# Editing a nanobody against a MerR family regulator

The target is a MerR helix-turn-helix family regulatory protein from Gemmiger formicilis, possibly a single domain of it. Its site combines a loop near the N-terminus with short strands and their adjoining loop.

Target sequence: MPEDMKKLFQITEAARACSLSRSTLLRLEEKGLLTPAYTAPDSGRRYYDNHNVARIIQIEKLKAMGLC

Starting nanobody: QVQLVESGGGLVQAGASLRLSCAASGSISSDNIRDMGWYRQAPGKQRELVAAINAGYGSTNYADSVKGRFTISRDRAKNMVYLQMNSLKPEDTAVYYCNFVFDLGGDLYLSWGQGTQVTVSS

Structure prediction before any mutation:
Amino acid sequence: MPEDMKKLFQITEAARACSLSRSTLLRLEEKGLLTPAYTAPDSGRRYYDNHNVARIIQIEKLKAMGLC
Amino acid sequence: QVQLVESGGGLVQAGASLRLSCAASGSISSDNIRDMGWYRQAPGKQRELVAAINAGYGSTNYADSVKGRFTISRDRAKNMVYLQMNSLKPEDTAVYYCNFVFDLGGDLYLSWGQGTQVTVSS
């Protein structure tokens, strides 16, 4: 694969990877804490890359430590 | 291998227009391009969607802040995407990034350009 290409994951795959629900990811987006790597213009379906997954994990670690 | 090159950025006065272009080059078929888009990032802010377009049907999606002022278009044969930016405002100042989404063997892949600076002075 070219080094600049990143594989994309659907919302269910990203949620499963982070042990979160789909609605939790959507709420993070509404709060401006998460921006999906790609949103399909015809369907509005959200896709996530590895940077998104790392960001979600970071947010969840902060919540687990009581940092609201 | 795919490389995206943006062009058309610059410094302009409020009310002016700019047209951004982005070309995909490398060993990729235009048949594998699913979607193209423009995102922007201002200092201290997260990258945000500006506009996206489906390569086939041409369906578009725009951020509310740019509707009526910006128009995304593409040239499927040349693997190019464009952003016509009219009535520019200082708040449009940002680095603009293009992206392409590819469908390769049923998986989706995303590639980003290096970015082009757009600065709108009052």
């Amino acid at each position: 694969m070219p080094e600049d290409m990143k594989k994309l994951f659907q919302i269910t795959e990203a949620a499963r990877a982070c042990s979160l629900s789909r609605s939790t990811l959507l709420r993070l987006e509404e709060k401006g804490l998460l921006t999906p790597a790609y949103t399909a213009p015809d369907s509005g379906r959200r896709y996530y890359d590895n940077h998104n997954v790392a960001r979600i994990i970071q947010i969840e670690k902060l919540k687990a430590m009581g940092l609201c | 291998q795919v490389q995206l090159v943006e062009s058309g950025g610059g410094l302009v006065q409020a009310g002016a227009s700019l047209r951004l272009s982005c070309a995909a080059s490398g060993s990729i078929s235009s048949d594998n391009i699913r979607d193209m888009g423009w995102y922007r990032q201002a200092p201290g802010k997260q990258r945000e969607l500006v506009a996206a377009i489906n390569a086939g049907y041409g369906s578009t999606n725009y951020a509310d802040s740019v509707k009526g002022r910006f128009t995304i278009s593409r040239d499927r044969a040349k693997n190019m995407v464009y952003l016509q930016m009219n009535s520019l405002k200082p708040e449009d100042t940002a680095v603009y990034y293009c992206n392409f989404v590819f469908d390769l063997g049923g998986d989706l892949y995303l590639s980003w350009g290096q970015g082009t600076q757009v600065t709108v002075s009052s």

Numbering runs sequentially along each chain, without an antibody scheme. Initially, the binder's CDR3 lies along target residues Met5 to Leu8, while CDR1 and CDR2 meet the target around Tyr38 and Pro41. All structures and binding outcomes here are computed, and no experiment supports them.

Each mutant is made from and compared with the parent, the best design so far.

## N61G and L110F

Does predicted binding survive N61G and L110F intact? No, it weakens.

In the parent, CDR2's Asn61 rests on target Pro41, and CDR3's Leu110 on target Leu8 and Ala37. The mutant cannot be placed reliably. Glycine may remove support or phenylalanine may crowd the site, but their effects cannot be separated.

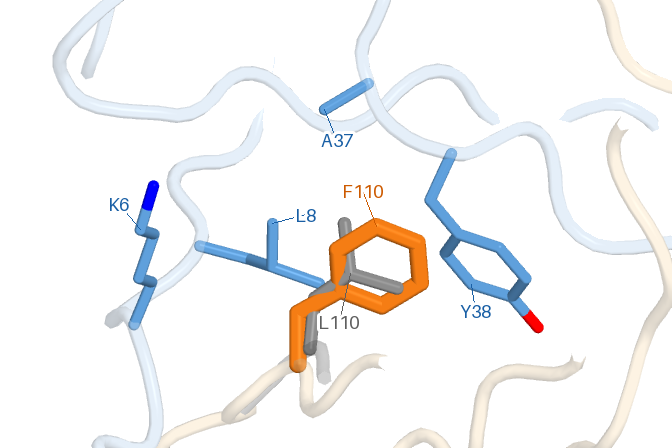
L110F near target Lys6, Leu8, Ala37 and Tyr38, with the old side chain gray, the new one orange and target residues blue. Only one of the repeated predictions is pictured each time, with dashes for its possible hydrogen bonds; the discussion ignores those that don't recur across predictions.

## R34T and L104K

What's the likely effect of R34T with L104K? A predicted loss in binding.

CDR1's Arg34 only grazes target Tyr38 and Tyr47, while CDR3's Leu104 lies against target Met5. No dependable arrangement emerges for the mutant. Lysine may suit that greasy methionine poorly, though either edit could be responsible.

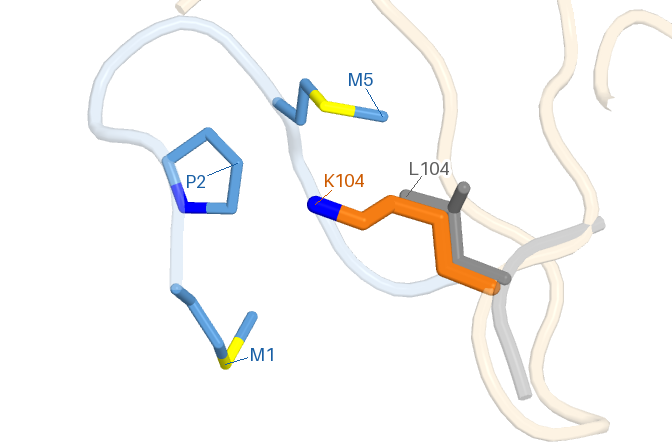
L104K near target Met1, Pro2 and Met5.

## G105D

Is binding with G105D predicted to be tighter, looser or the same? About the same.

Neither glycine nor aspartate at this CDR3 position keeps contact with the target, which probably explains why the charge is tolerated. The parent stays.

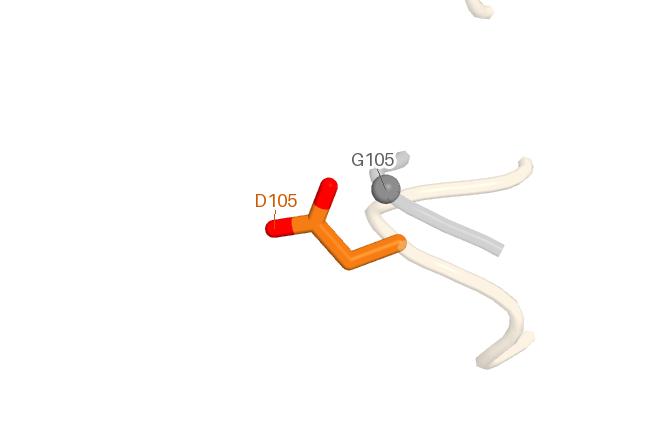
G105D, with no target residue close enough to draw.

## S111K

Does modelled binding survive S111K? Yes, essentially intact.

Serine and lysine alike only brush target Asp4 and Met5 from the end of CDR3. Binder Tyr109 stops leaning on target Lys6, at no evident cost. The edit is not kept.

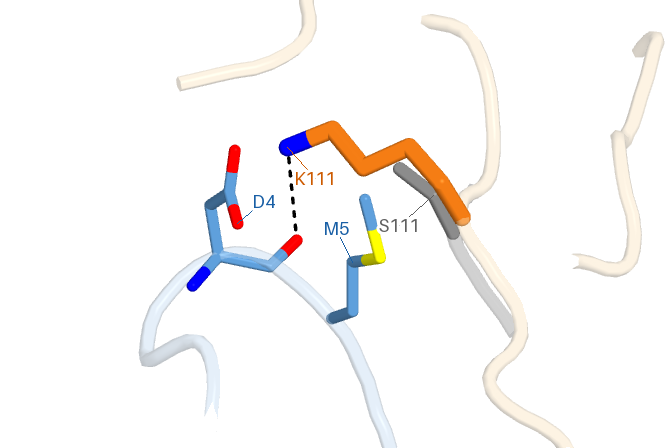
S111K beside target Asp4 and Met5.

## L108N

What is L108N likely to do? Binding is predicted to improve.

Both residues touch target Leu8 and form a backbone hydrogen bond with it, but asparagine gives up leucine's contact with target Tyr47. Elsewhere, binder Leu110 gains target Tyr38 and binder Leu49 gains target Pro41, while binder Ser59 leaves target Asp42. A smaller, polar side chain may let CDR3 settle more favorably. This mutant becomes the parent.

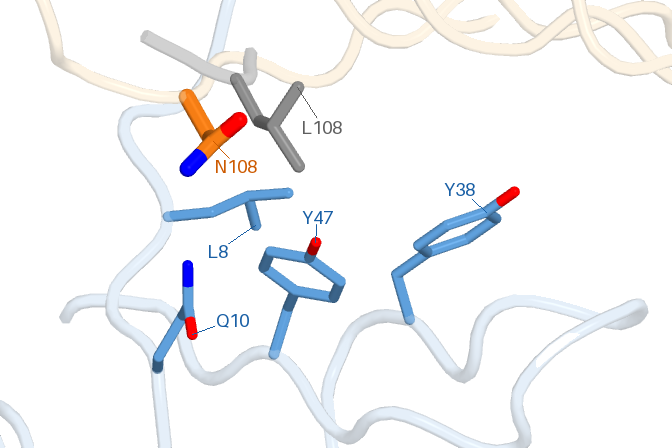
L108N among target Leu8, Gln10, Tyr38 and Tyr47.

## Y109L

Give a verdict on Y109L: tighter, looser or the same? Looser, by prediction.

CDR3's Tyr109 spans target Met5, Lys6 and Lys7. Leucine misses Lys6, and a new contact between binder Gln1 and target Pro2 does not compensate. A broad ring probably covers these long side chains better than a branched one.

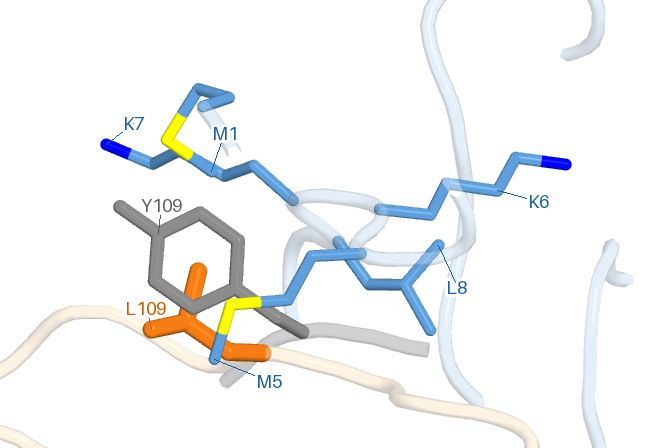
Y109L against target Met5, Lys6, Lys7 and Leu8.

## F102L and Y109S

Does predicted binding withstand F102L with Y109S? No, it weakens sharply.

The parent's Phe102 and Tyr109 both press on target Met5. With both rings gone, the binder finds no convincing placement. Lost aromatic surface is a plausible cause, although each edit's share is unknown.

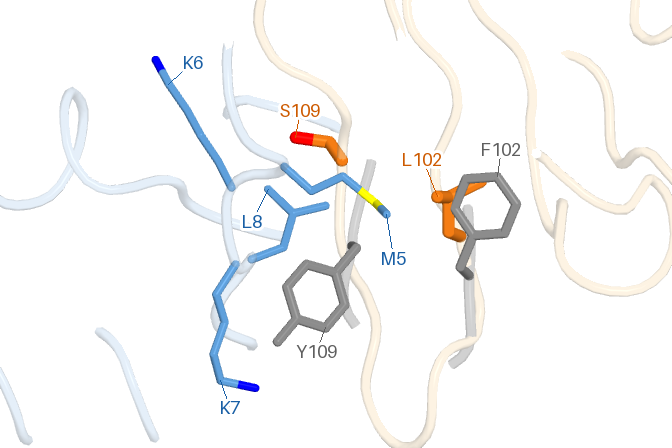
Y109S and F102L near target Met5 through Leu8.

## Y109E and L110E

What should we expect from Y109E with L110E? A large loss in computed binding.

Binder Tyr109 covers the target's N-terminal loop, and binder Leu110 nestles against target Leu8 and Tyr38. The mutant has no trustworthy pose. Burying two carboxylates here would probably cost their hydration while sacrificing hydrophobic contact.

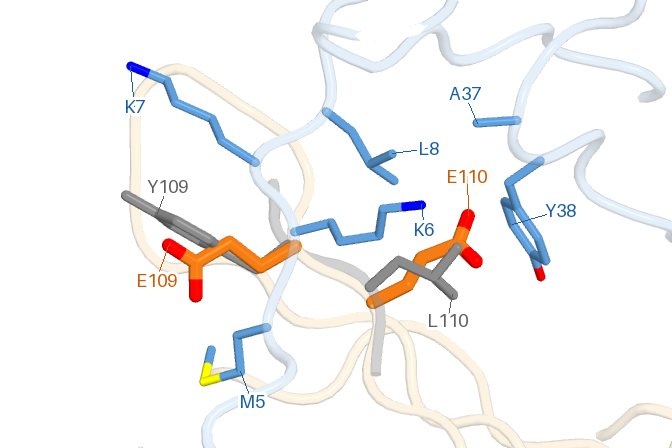
L110E and Y109E, laid onto the parent's pose, near target Met5 through Leu8, Ala37 and Tyr38.

## N108I and S111V

Tighter, looser or unchanged with N108I and S111V? Predicted binding is looser.

Binder Ile108 keeps the backbone bond to target Leu8 and reaches target Tyr47, while Val111 sits more firmly on target Met5 than serine does. Binder Asp35 replaces binder Leu49 against target Pro41. These contacts do not explain the loss, though it echoes asparagine's advantage over leucine at 108.

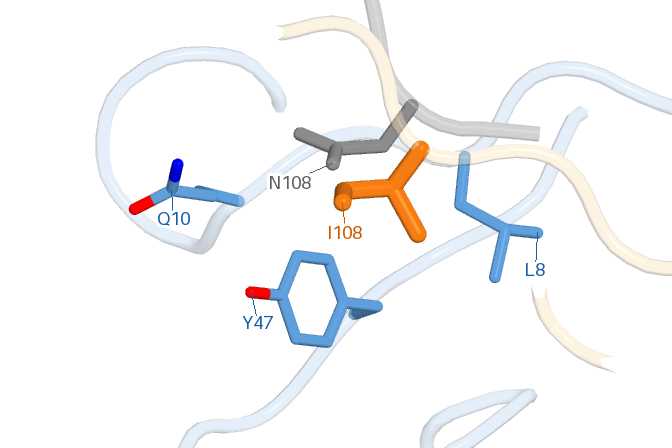
N108I beside target Leu8, Gln10 and Tyr47.

## A52R and Y109H

Does modelled binding come through A52R and Y109H intact? No, it weakens.

CDR2's residue 52 trades target Pro41 for Tyr38, and binder His109 lacks tyrosine's contact with target Met5. The pose shifts, adding hydrogen bonds to target Glu3, Ala37 and Tyr47 but separating binder Leu110 from target Tyr38. The new bonds apparently fail to repay the lost packing, and either edit could be the cause.

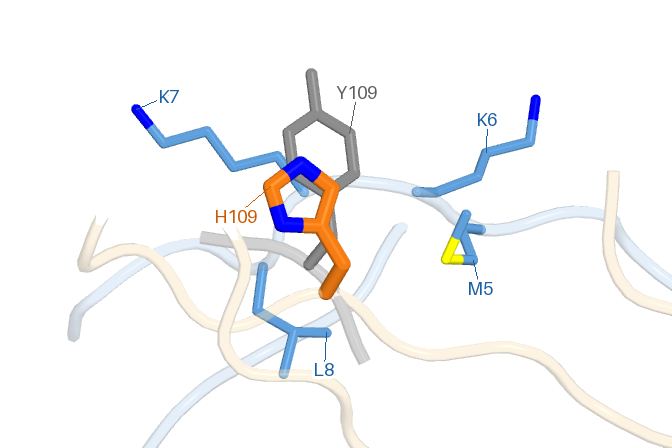
Y109H along target Met5 through Leu8.

## A52T and D107E

What's the likely effect of A52T with D107E? A steep drop in predicted binding.

In the parent, Ala52 touches target Pro41 and Asp107 forms a salt bridge with target Lys7. The mutant's placement is uncertain. Both edits add bulk, so crowding at the proline or a misaligned charge pair could contribute.

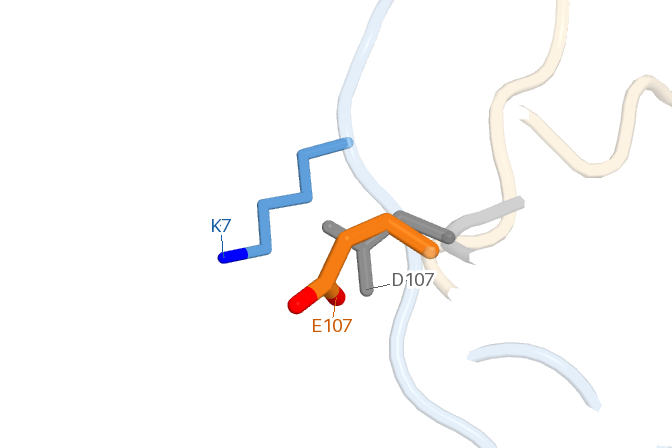
D107E beside target Lys7.

## D35Y

What is the verdict on D35Y: tighter, looser or the same? Tighter, as modelled.

In this parent, CDR1's Asp35 sits near the like charge of target Asp42. Tyrosine instead hydrogen-bonds to Asp42 and spreads across target Tyr38, Ala40, Pro41 and Asp42. It plausibly relieves repulsion while filling space. Binder Val101 also gains target Leu8, while binder Leu49 leaves target Pro41. This mutant becomes the parent.

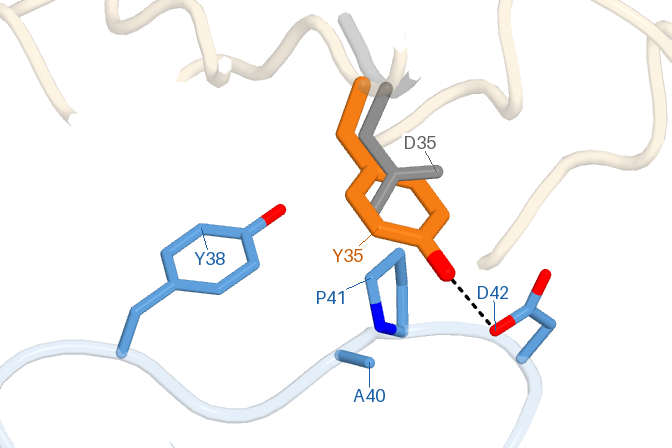
D35Y among target Tyr38, Ala40, Pro41 and Asp42.

## F102E

Does predicted binding survive F102E intact? No, it declines.

Binder Phe102 rests on target Met5, which glutamate scarcely reaches, and the framework's Val2 loses that methionine too. This suggests that target Met5 prefers nonpolar neighbors.

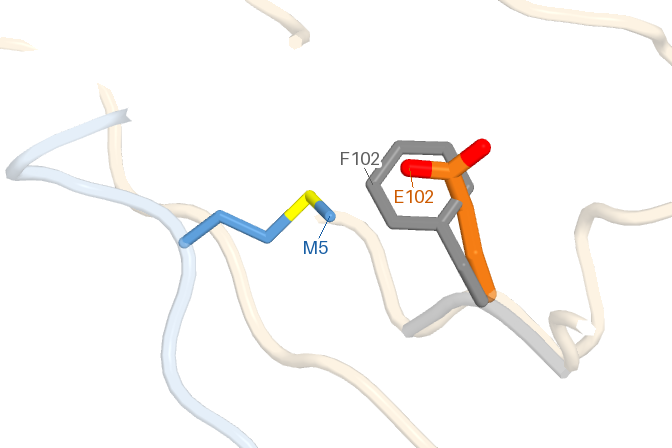
F102E beside target Met5.

## Y35R

What is Y35R likely to do? Binding is expected to weaken.

Arginine keeps target Tyr38 and bonds to the backbone of target Ala37, but abandons tyrosine's contacts with target Ala40, Pro41 and Asp42. The binder shifts, and its Asn54 also loses a hydrogen bond to target Asp42. No salt bridge appears, so the ring's fit seems more useful than an opposite charge.

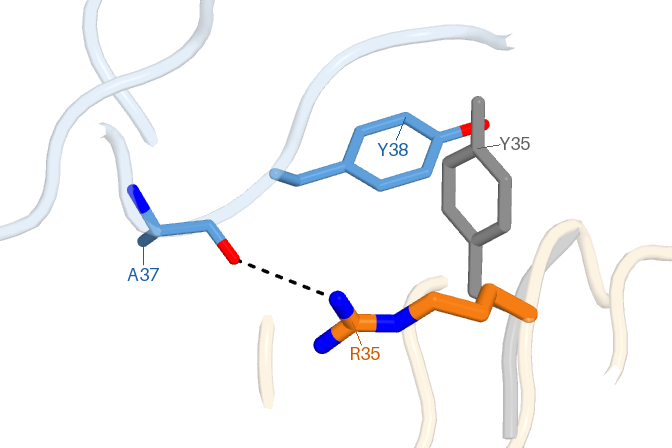
Y35R near target Ala37 and Tyr38, with the parent laid onto the new pose.

## L110E

Is binding tighter, looser or the same with L110E? The prediction is far looser.

Binder Leu110 makes a backbone hydrogen bond with target Lys6 and sets its side chain against target Leu8 and Tyr38. Glutamate alone is enough to leave no credible pose, probably because this hydrophobic patch cannot accommodate its charge.

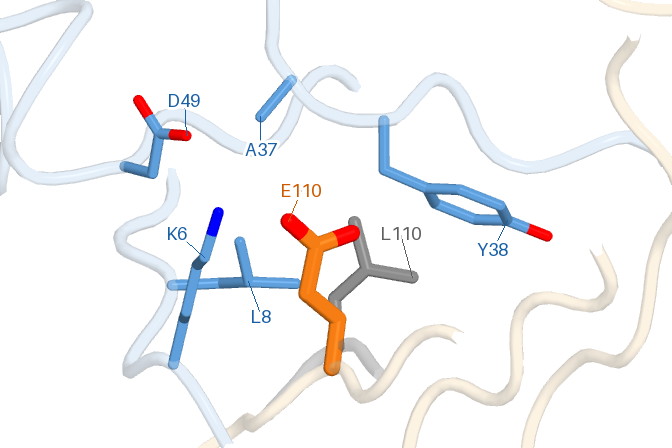
L110E near target Lys6, Leu8, Ala37, Tyr38 and Asp49.

## D103R and Y109W

Does computed binding survive D103R with Y109W? Yes, and it improves.

Binder residue 103 has no lasting target contact before or after. Trp109 covers target Met5, Lys6 and Lys7 as tyrosine does. Its larger ring may cover them more fully, but an indirect effect of the charge reversal is also possible. Both edits pass into the new parent.

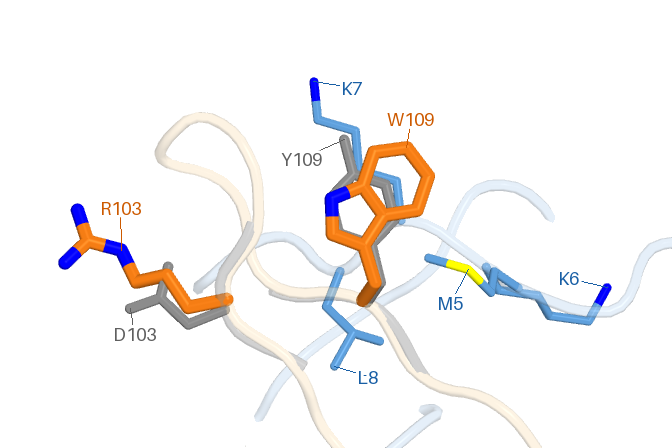
Y109W and D103R, shown with target Met5 through Leu8.

## W109Y and L110V

What should we expect from W109Y with L110V? A large predicted loss in binding.

Binder Tyr109 touches the same residues as tryptophan. Val110 retains the backbone bond to target Lys6 and the contact with target Leu8, but loses target Tyr38. Since earlier parents carry tyrosine, valine's shorter reach is the likelier cause, though it is not tested alone.

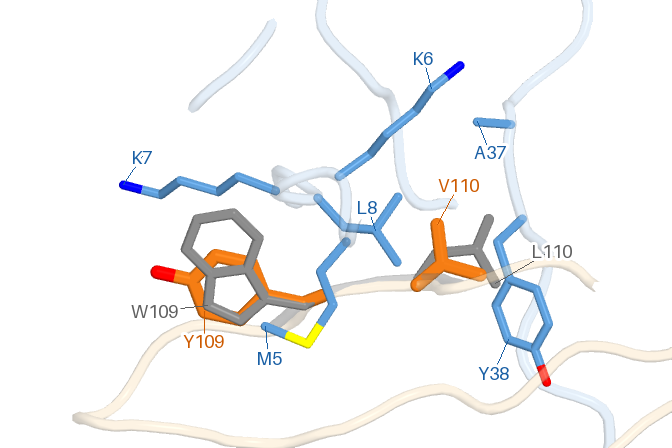
L110V and W109Y near target Met5 through Leu8, Ala37 and Tyr38.

## D107G

Give a verdict on D107G: tighter, looser or the same? Predicted binding is about the same.

Glycine gives up the packing and salt bridge between binder Asp107 and target Lys7. That pairing may be worth little because water competes for both charges. The edit is not carried forward.

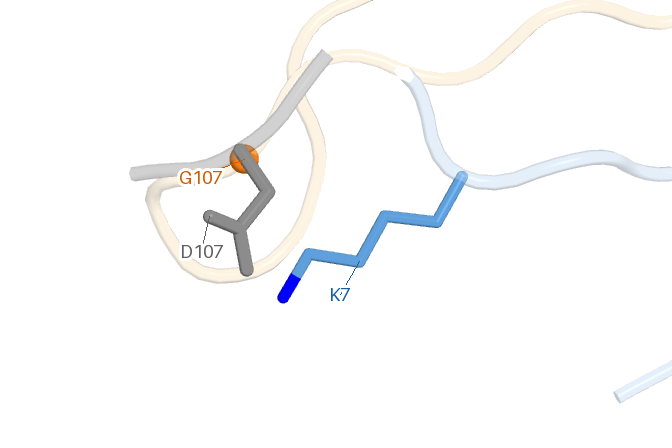
D107G beside target Lys7.

## What the target wants

The best design carries D35Y, D103R, L108N and Y109W. It is predicted to bind far better than the start, with moderate confidence in its interface.

Final sequence: QVQLVESGGGLVQAGASLRLSCAASGSISSDNIRYMGWYRQAPGKQRELVAAINAGYGSTNYADSVKGRFTISRDRAKNMVYLQMNSLKPEDTAVYYCNFVFRLGGDNWLSWGQGTQVTVSS

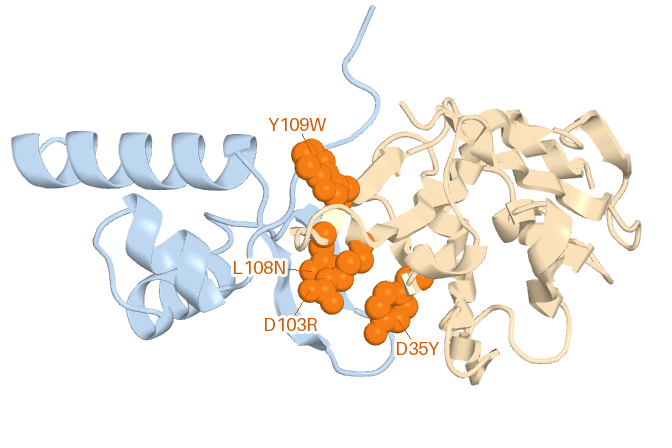
The final complex, with the target pale blue, the binder pale orange and side chains that differ from the start as orange spheres.

The predictions favor a CDR3 whose backbone pairs with target Lys6 and Leu8. Along it, they prefer leucine at 110 to reach target Leu8 and Tyr38, a large aromatic at 109 to cover target Met5 through Lys7, and asparagine over leucine at 108. In CDR1, they favor tyrosine at 35, lying across the target's Tyr38 to Asp42 segment.

They argue against aspartate or arginine at binder position 35, glutamate at 102 or 110, and smaller side chains at 109. Alanine looks safest at 52, although larger residues appear there only in paired edits. Binder positions 105, 107 and 111 each tolerate the single edit tried, suggesting that close packing matters more at this site than added or preserved charge.